Swaps in a nanobody against toxin RelE3

The site on toxin RelE3 posed a mixed chemical problem. A strand offered backbone groups for hydrogen bonding, while the neighboring helices set greasy side chains among amides and charges. A binder had to cover the nonpolar surface without leaving buried polar groups unpaired.

Target sequence: MVFTLELSRTAQKALNKLPANAVKRIWAHLEEIKNDPYRPRPLADIVPVEGSDITYRLRIGRLRVEYEVHENNDSIKISKIFRKKRSSDYR

Starting nanobody: QVQLQESGGGLVQAGGSLRLSCAASGTDFIIYFAGWYRQAPGKERELVASIFSNGDTDYADSVKGRFTISRDNAKNTVYLQMNSLKPEDTAVYYCAVLAFRPGRWTRVDTYWGQGTQVTVSS

This is the structural model for those sequences.
């Protein structure tokens, strides 16, 4: 049984702003996390997010996808999609 | 809940043209991403052309300049115009869409058509 994928309104808006090649990369990795949302891969790291037992961050280059794994419903809820800003962007 | 129907395949001589159509039906969905894949006997399925909701397109190197993907949002239909066809283009062509279905959370699913045969004779 694979997990179902769901997007928050915030995540959907973020996805709509990304260029096509970024969306294609995200889509390929979405298919992977549907089958195993926990296992990191050489080209796409997965780290737990502090403060939550069920929240993870998928890291694809500068792209970040935050999601919750709800095992009782077999669902992955994607809450945020964003690009990591350079340190110079935090001035 | 989203059904795809491909059409437009068939037999054509090398150098000819075909236009494939993929009509999506169902309720309360938006096609975010659509692609045409092909699979020849004994080969793996490969992505041939893709089109995103913003209109951006991408093509496999083997079809660039010959194939054009397009969409008609009013009809929820995706097209593949195939020109200058070669015998190596012979394959079953599949339409695939990444569809968003609204709700409290937007459900994201990939749907596949049944495929349409394209045969290019020399």
């Amino acid at each position: 049984m694979v997990f179902t994928l769901e997007l928050s309104r915030t995540a959907q808006k973020a996805l709509n702003k990304l260029p096509a090649n970024a969306v294609k990369r995200i889509w390929a990795h979405l298919e992977e996390i549907k089958n195993d949302p926990y296992r990191p891969r050489p080209l796409a790291d997965i780290v737990p997010v502090e403060g939550s037992d069920i929240t993870y961050r998928l890291r694809i280059g500068r792209l970040r996808v935050e999601y919750e794994v709800h095992e009782n419903n077999d669902s992955i809820k994607i809450s945020k999609i964003f690009r990591k800003k350079r340190s110079s962007d935090y001035r | 809940q989203v059904q795809l129907q491909e059409s437009g395949g068939g037999l054509v001589q090398a150098g000819g043209s075909l236009r494939l159509s993929c009509a999506a039906s169902g309720t309360d969905f938006i096609i975010y991403f659509a692609g045409w894949y092909r699979q020849a006997p004994g080969k793996e399925r490969e992505l041939v052309a893709s089109i995103f909701s913003n209109g951006d397109t991408d093509y496999a190197d083997s079809v660039k300049g010959r194939f054009t993907i397009s969409r008609d949002n009013a009809k929820n239909t995706v097209y593949l115009q195939m020109n200058s066809l070669k015998p190596e283009d012979t394959a079953v062509y599949y339409c695939a869409v990444l569809a968003f279905r609204p709700g409290r959370w937007t459900r994201v699913d990939t749907y596949w058509g049944q495929g349409t045969q394209v045969t290019v004779s020399s």

All structures and outcomes here were computed predictions, with no experimental check. Residues are numbered sequentially along each chain, not by an antibody scheme. Each round made a swap in the baseline, the best binder so far, beginning with the starting nanobody.

Round 1. W105T was predicted to make the binder bind worse. In CDR3, W105 had rested against target E6, L7, S8 and K77, and with threonine no reliable pose emerged. A small polar side chain probably could not replace the broad indole across these strands. W105 was retained.

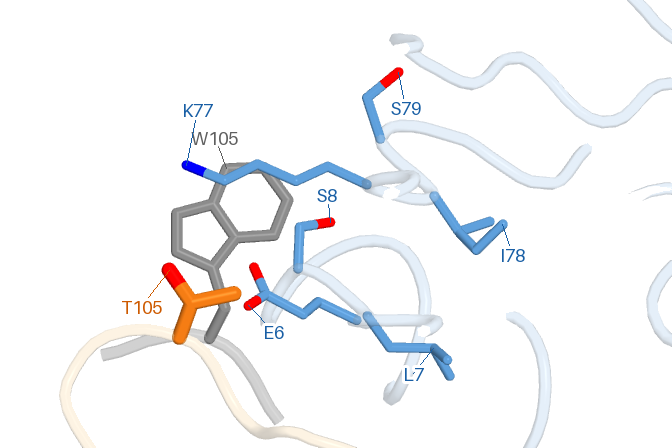
W105T, with the old side chain in gray, the new one in orange, and target E6, L7, S8, K77, I78 and S79 in blue. The close-ups each come from a single predicted structure, whose polar contacts are dashed; the text goes by what most predictions agree on, which may be fewer bonds.

Round 2. With V108L included, the binder was expected to track the baseline closely. Both residues at this CDR3 position made a backbone hydrogen bond to target L5 and lay against target L7, although binder F100 lost its own contact with L7. The extra carbon brought no evident advantage, so valine stayed.

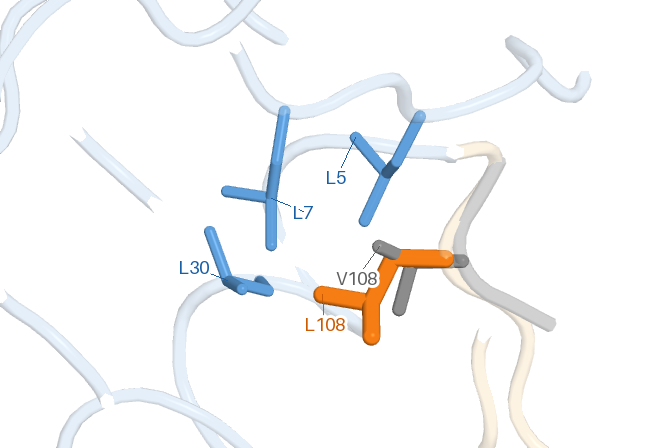
V108L beside target L5, L7 and L30.

Round 3. The read on V108Y was a predicted loss in affinity. Valine had paired with the target strand, but the tyrosine variant could not be placed with confidence. Since leucine had been tolerated, the bulk or hydroxyl of the rigid ring may have been the problem. The swap was dropped.

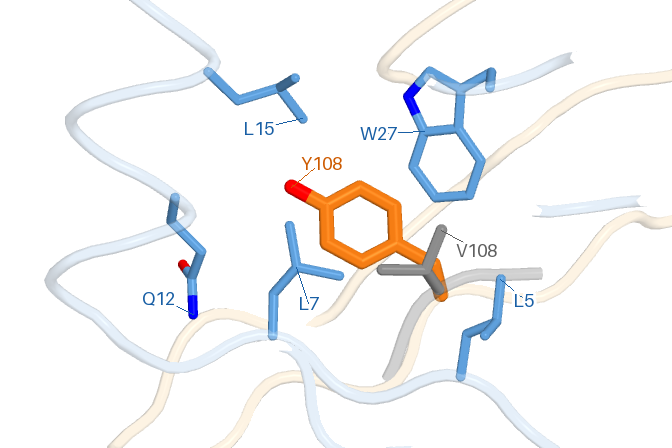
V108Y among target L5, L7, Q12, L15 and W27.

Round 4. When the binder carried L98S, its computed affinity fell. L98 in CDR3 had leaned on target W27, and serine left the binding geometry uncertain. A short hydroxyl side chain was plausibly a poor cover for that aromatic surface. Leucine was kept.

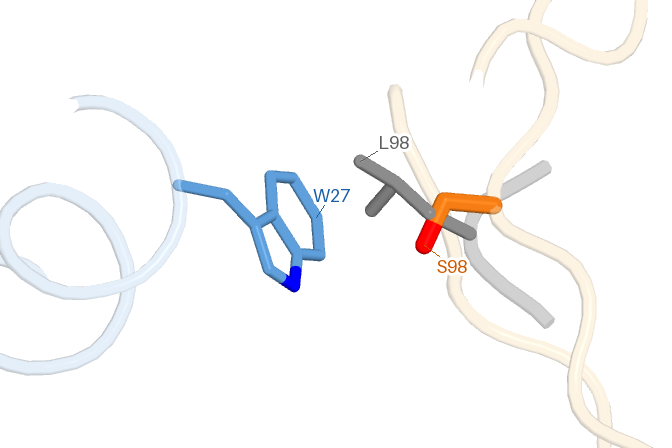
L98S next to target W27.

Round 5. The modelled outcome of F52L for target engagement was essentially no change. F52 in CDR2 had touched target A20, V23 and K24, whereas leucine reached only A20 and V23. Elsewhere, binder W105 gained target I78 and binder F100 lost target L7. The ring appeared dispensable, but the baseline stood.

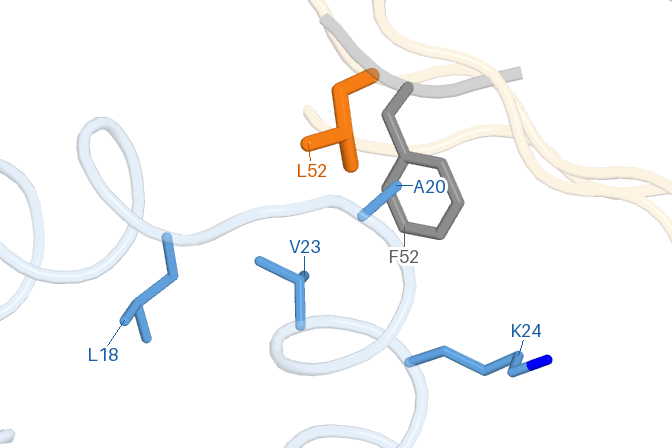
F52L with target L18, A20, V23 and K24.

Round 6. F100I left the binder binding much as before in the prediction. The CDR3 phenylalanine had covered target L7, Q12 and L15; isoleucine only grazed Q12, and binder T106 stopped packing against that residue. These thinner contacts did not explain the neutral result. The swap was not adopted.

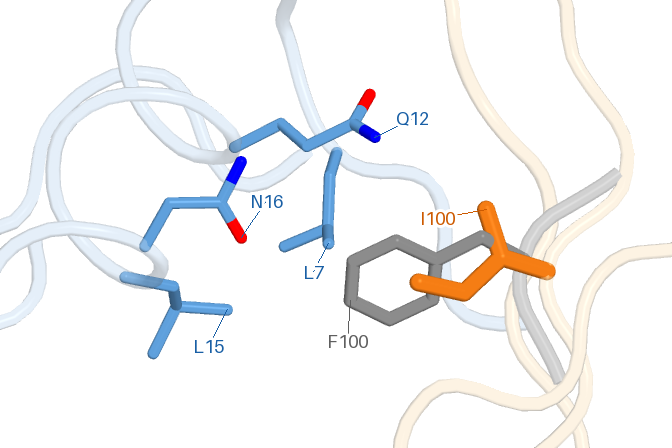
F100I near target L7, Q12, L15 and N16.

Round 7. With F52A in place, the binder was predicted to outbind the baseline by a wide margin. Alanine gave up the ring's packing against target A20, V23 and K24, keeping only a light touch on A20. However, binder F33 now met target A20 and V23, and binder D56 hydrogen-bonded to the A20 backbone. Removing more bulk than leucine had removed may have let the helix settle against these neighbors. F52A entered the baseline.

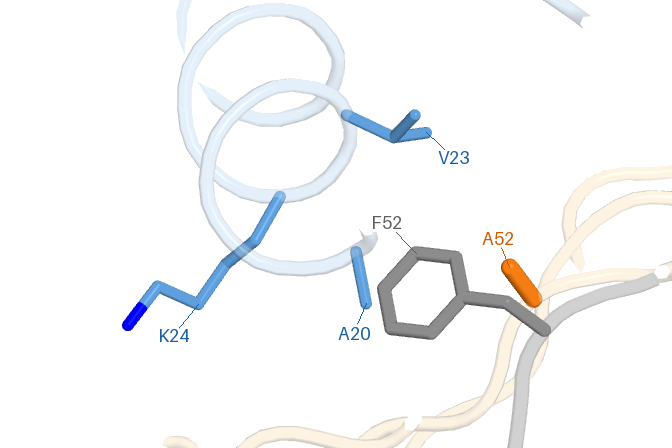
F52A facing target A20, V23 and K24.

Round 8. R104P read as no real difference in modelled affinity. Neither residue at this CDR3 position held a lasting target contact, though binder D58 lost its packing against target N21. The loop seemed to tolerate both the lost charge and a stiffer backbone. The baseline was unchanged.

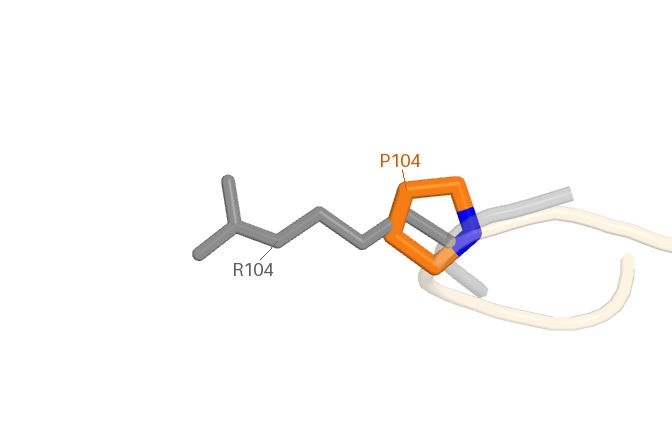
R104P, with no target residue close enough to be drawn.

Round 9. When the binder carried S53R, its expected affinity held steady. The CDR2 serine had made no persistent contact, and arginine merely brushed target N16. Binder Y32 gained a hydrogen bond to the N16 backbone while binder T106 lost packing against target Q12, changes that may have offset each other. Serine stayed.

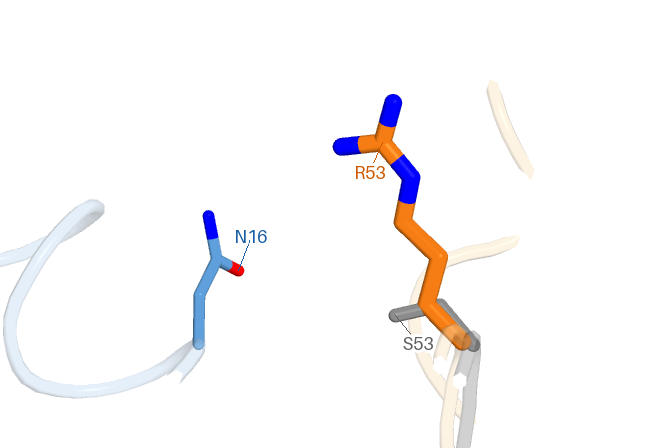
S53R beside target N16.

Round 10. The predicted outcome of R107W for binding was a loss. Both side chains at this CDR3 position rested on target T4. Binder A52 even gained packing against target A20, and binder S53 and N54 formed hydrogen bonds to target N16 and the L18 backbone, respectively. The contacts did not account for the decline, and the swap was discarded.

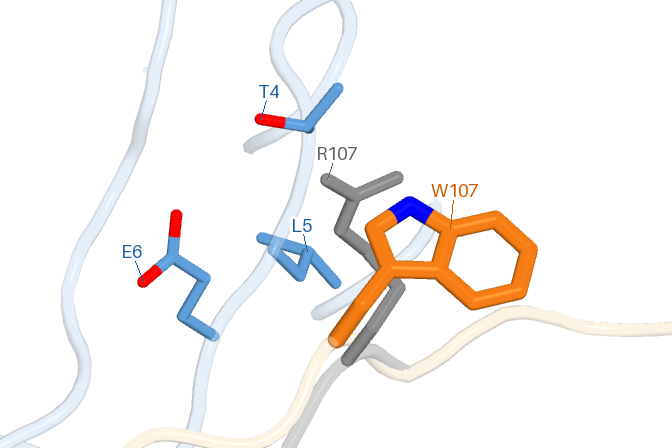
R107W along target T4, L5 and E6.

Round 11. D56L made the binder bind far worse in the prediction. The CDR2 aspartate had packed against target A20 and hydrogen-bonded to its backbone, whereas leucine scarcely reached it. Binder D58 and A96 also lost contact with target N21 and W27, respectively. Exposed backbone near the start of a helix suits a carboxylate, and losing that pairing probably loosened the fit. D56 remained.

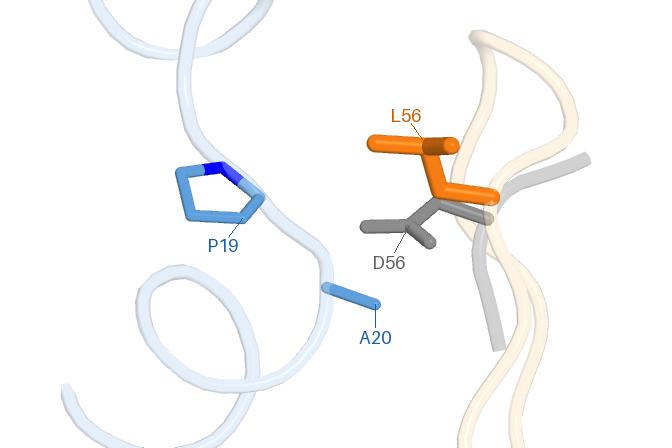
D56L by target P19 and A20.

Round 12. With F100Y included, the binder was expected to underperform the baseline. Phenylalanine had contacted target L7 and Q12; tyrosine kept only Q12, and binder T106 lost its hydrogen bond to that residue. New CDR2 contacts with target N16, P19 and A20 did not compensate. Because isoleucine had lost L7 without penalty on the earlier baseline, the added hydroxyl seemed the likelier cause. F100 was kept.

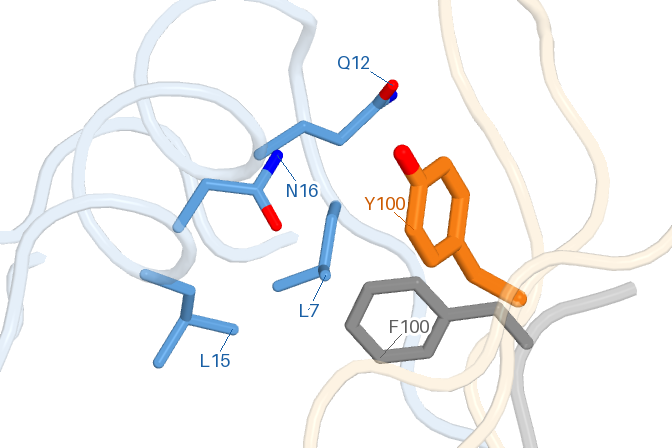
F100Y with target L7, Q12, L15 and N16.

Round 13. The read on V108M was no real change in computed affinity. Methionine preserved the backbone bond to target L5 and the packing against L7, and also reached target L30. As with leucine, a larger aliphatic side chain seemed to be accommodated without benefit. Valine stayed.

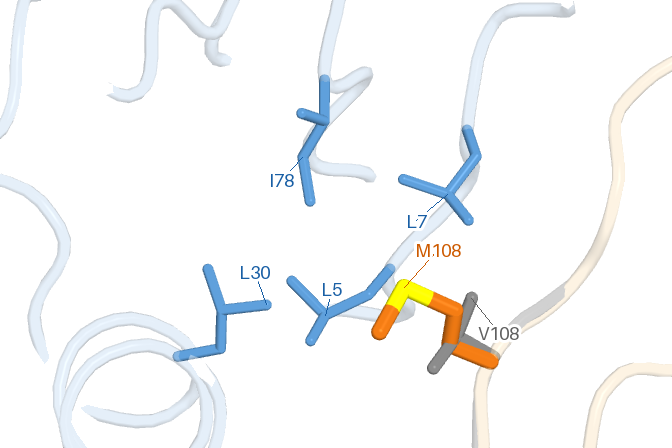
V108M among target L5, L7, L30 and I78.

Round 14. When the binder carried F33G, its predicted affinity fell sharply. F33 in CDR1 had spanned target A20, V23, K24 and W27, while glycine held no stable contact. Binder A52 gained packing against A20, but binder D56 lost its backbone partner there and binder D58 lost target N21. Removing the side chain probably left the helix face uncovered. The swap was rejected.

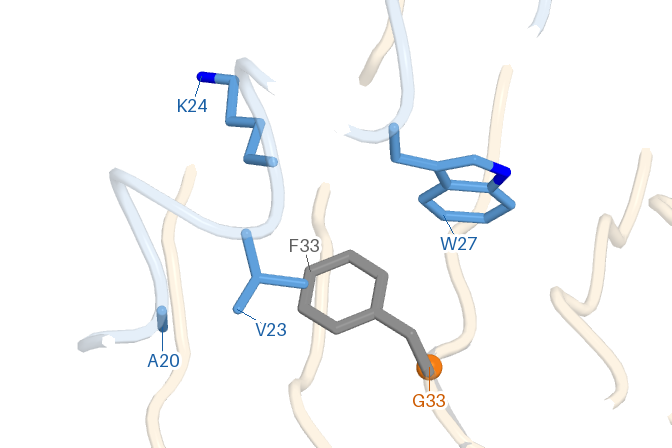
F33G opposite target A20, V23, K24 and W27.

Round 15. The modelled outcome of F33Q for engagement was a large loss. No dependable pose was obtained, so its contacts could not be compared with the ring's packing along the helix. A flexible polar amide presumably suited target V23 and W27 poorly. The baseline stood.

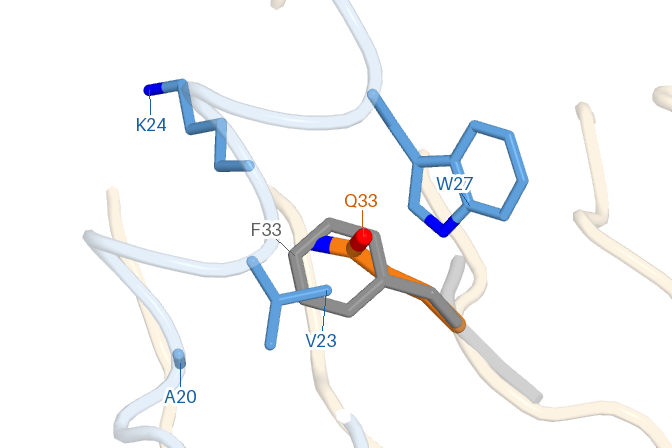
F33Q near target A20, V23, K24 and W27.

Round 16. F33P was predicted to make the binder bind better. Proline kept target V23 and W27 while releasing A20 and K24. Binder A52 settled onto A20, and binder S53 and N54 hydrogen-bonded to target N16 and the L18 backbone. Meanwhile, binder Y32 lost its hold on target L15, and binder T106 its bond to target Q12. Unlike glycine or glutamine, proline offered a compact nonpolar ring, which may have fitted the helix better. The CDR2 gains alone were a doubtful explanation, having also accompanied R107W. F33P joined F52A in the baseline.

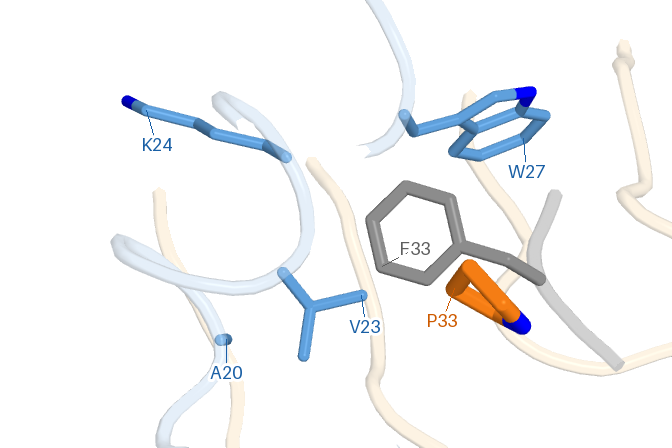
F33P alongside target A20, V23, K24 and W27.

Round 17. With Y32N added, the binder was expected to outbind the baseline. The CDR1 tyrosine had been left without a consistent partner, whereas asparagine hydrogen-bonded to target N16 and the L15 backbone. Its short amide apparently matched these polar groups. Binder Y37 and F100 gained packing against target W27 and L15, respectively, and a backbone bond formed between binder W105 and target L7 as another, between binder R104 and target R9, disappeared. Y32N was carried forward.

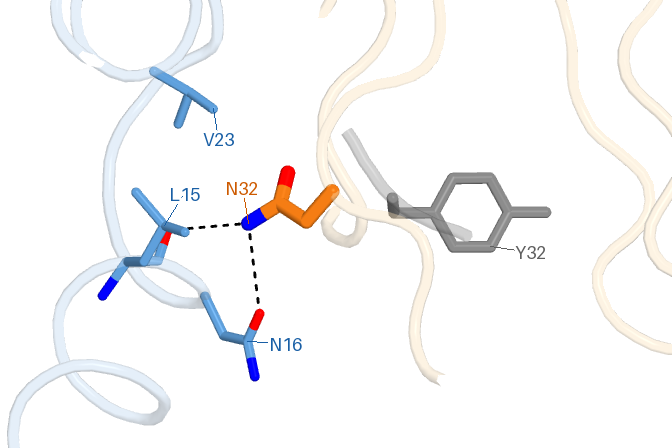
Y32N with target L15, N16 and V23.

The best design overall was Y32N+F33P+F52A, which had a confidently modelled interface and was predicted to bind far better than the starting nanobody.

Final sequence: QVQLQESGGGLVQAGGSLRLSCAASGTDFIINPAGWYRQAPGKERELVASIASNGDTDYADSVKGRFTISRDNAKNTVYLQMNSLKPEDTAVYYCAVLAFRPGRWTRVDTYWGQGTQVTVSS

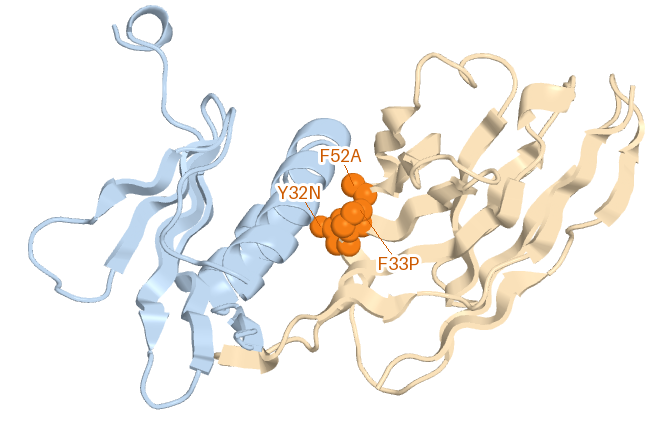
The final complex, with the target in pale blue, the binder in pale orange and the side chains of Y32N+F33P+F52A as orange spheres.

Along the target strand, the predictions favored a CDR3 that paired its backbone with target L5 and L7, with a broad tryptophan at binder position 105 and an aliphatic residue at 108. Binder position 98 preferred leucine to serine against target W27, and position 100 accepted phenylalanine or isoleucine. At the helices, they favored a short amide at binder position 32, compact nonpolar proline at 33, small alanine at 52 and aspartate at 56 for the target A20 backbone. The gains at 33 and 32 were seen only with the earlier swaps in place. Salt bridges from binder D58 and D109 to target K24 and K34 were present but never probed.

The predictions argued against threonine at binder position 105, glycine or glutamine at 33, leucine at 56, tyrosine at 100 or 108, and tryptophan at 107. Overall, they favored close nonpolar cover for target V23 and W27, with short polar side chains meeting the nearby backbone, and gave no reward for added bulk.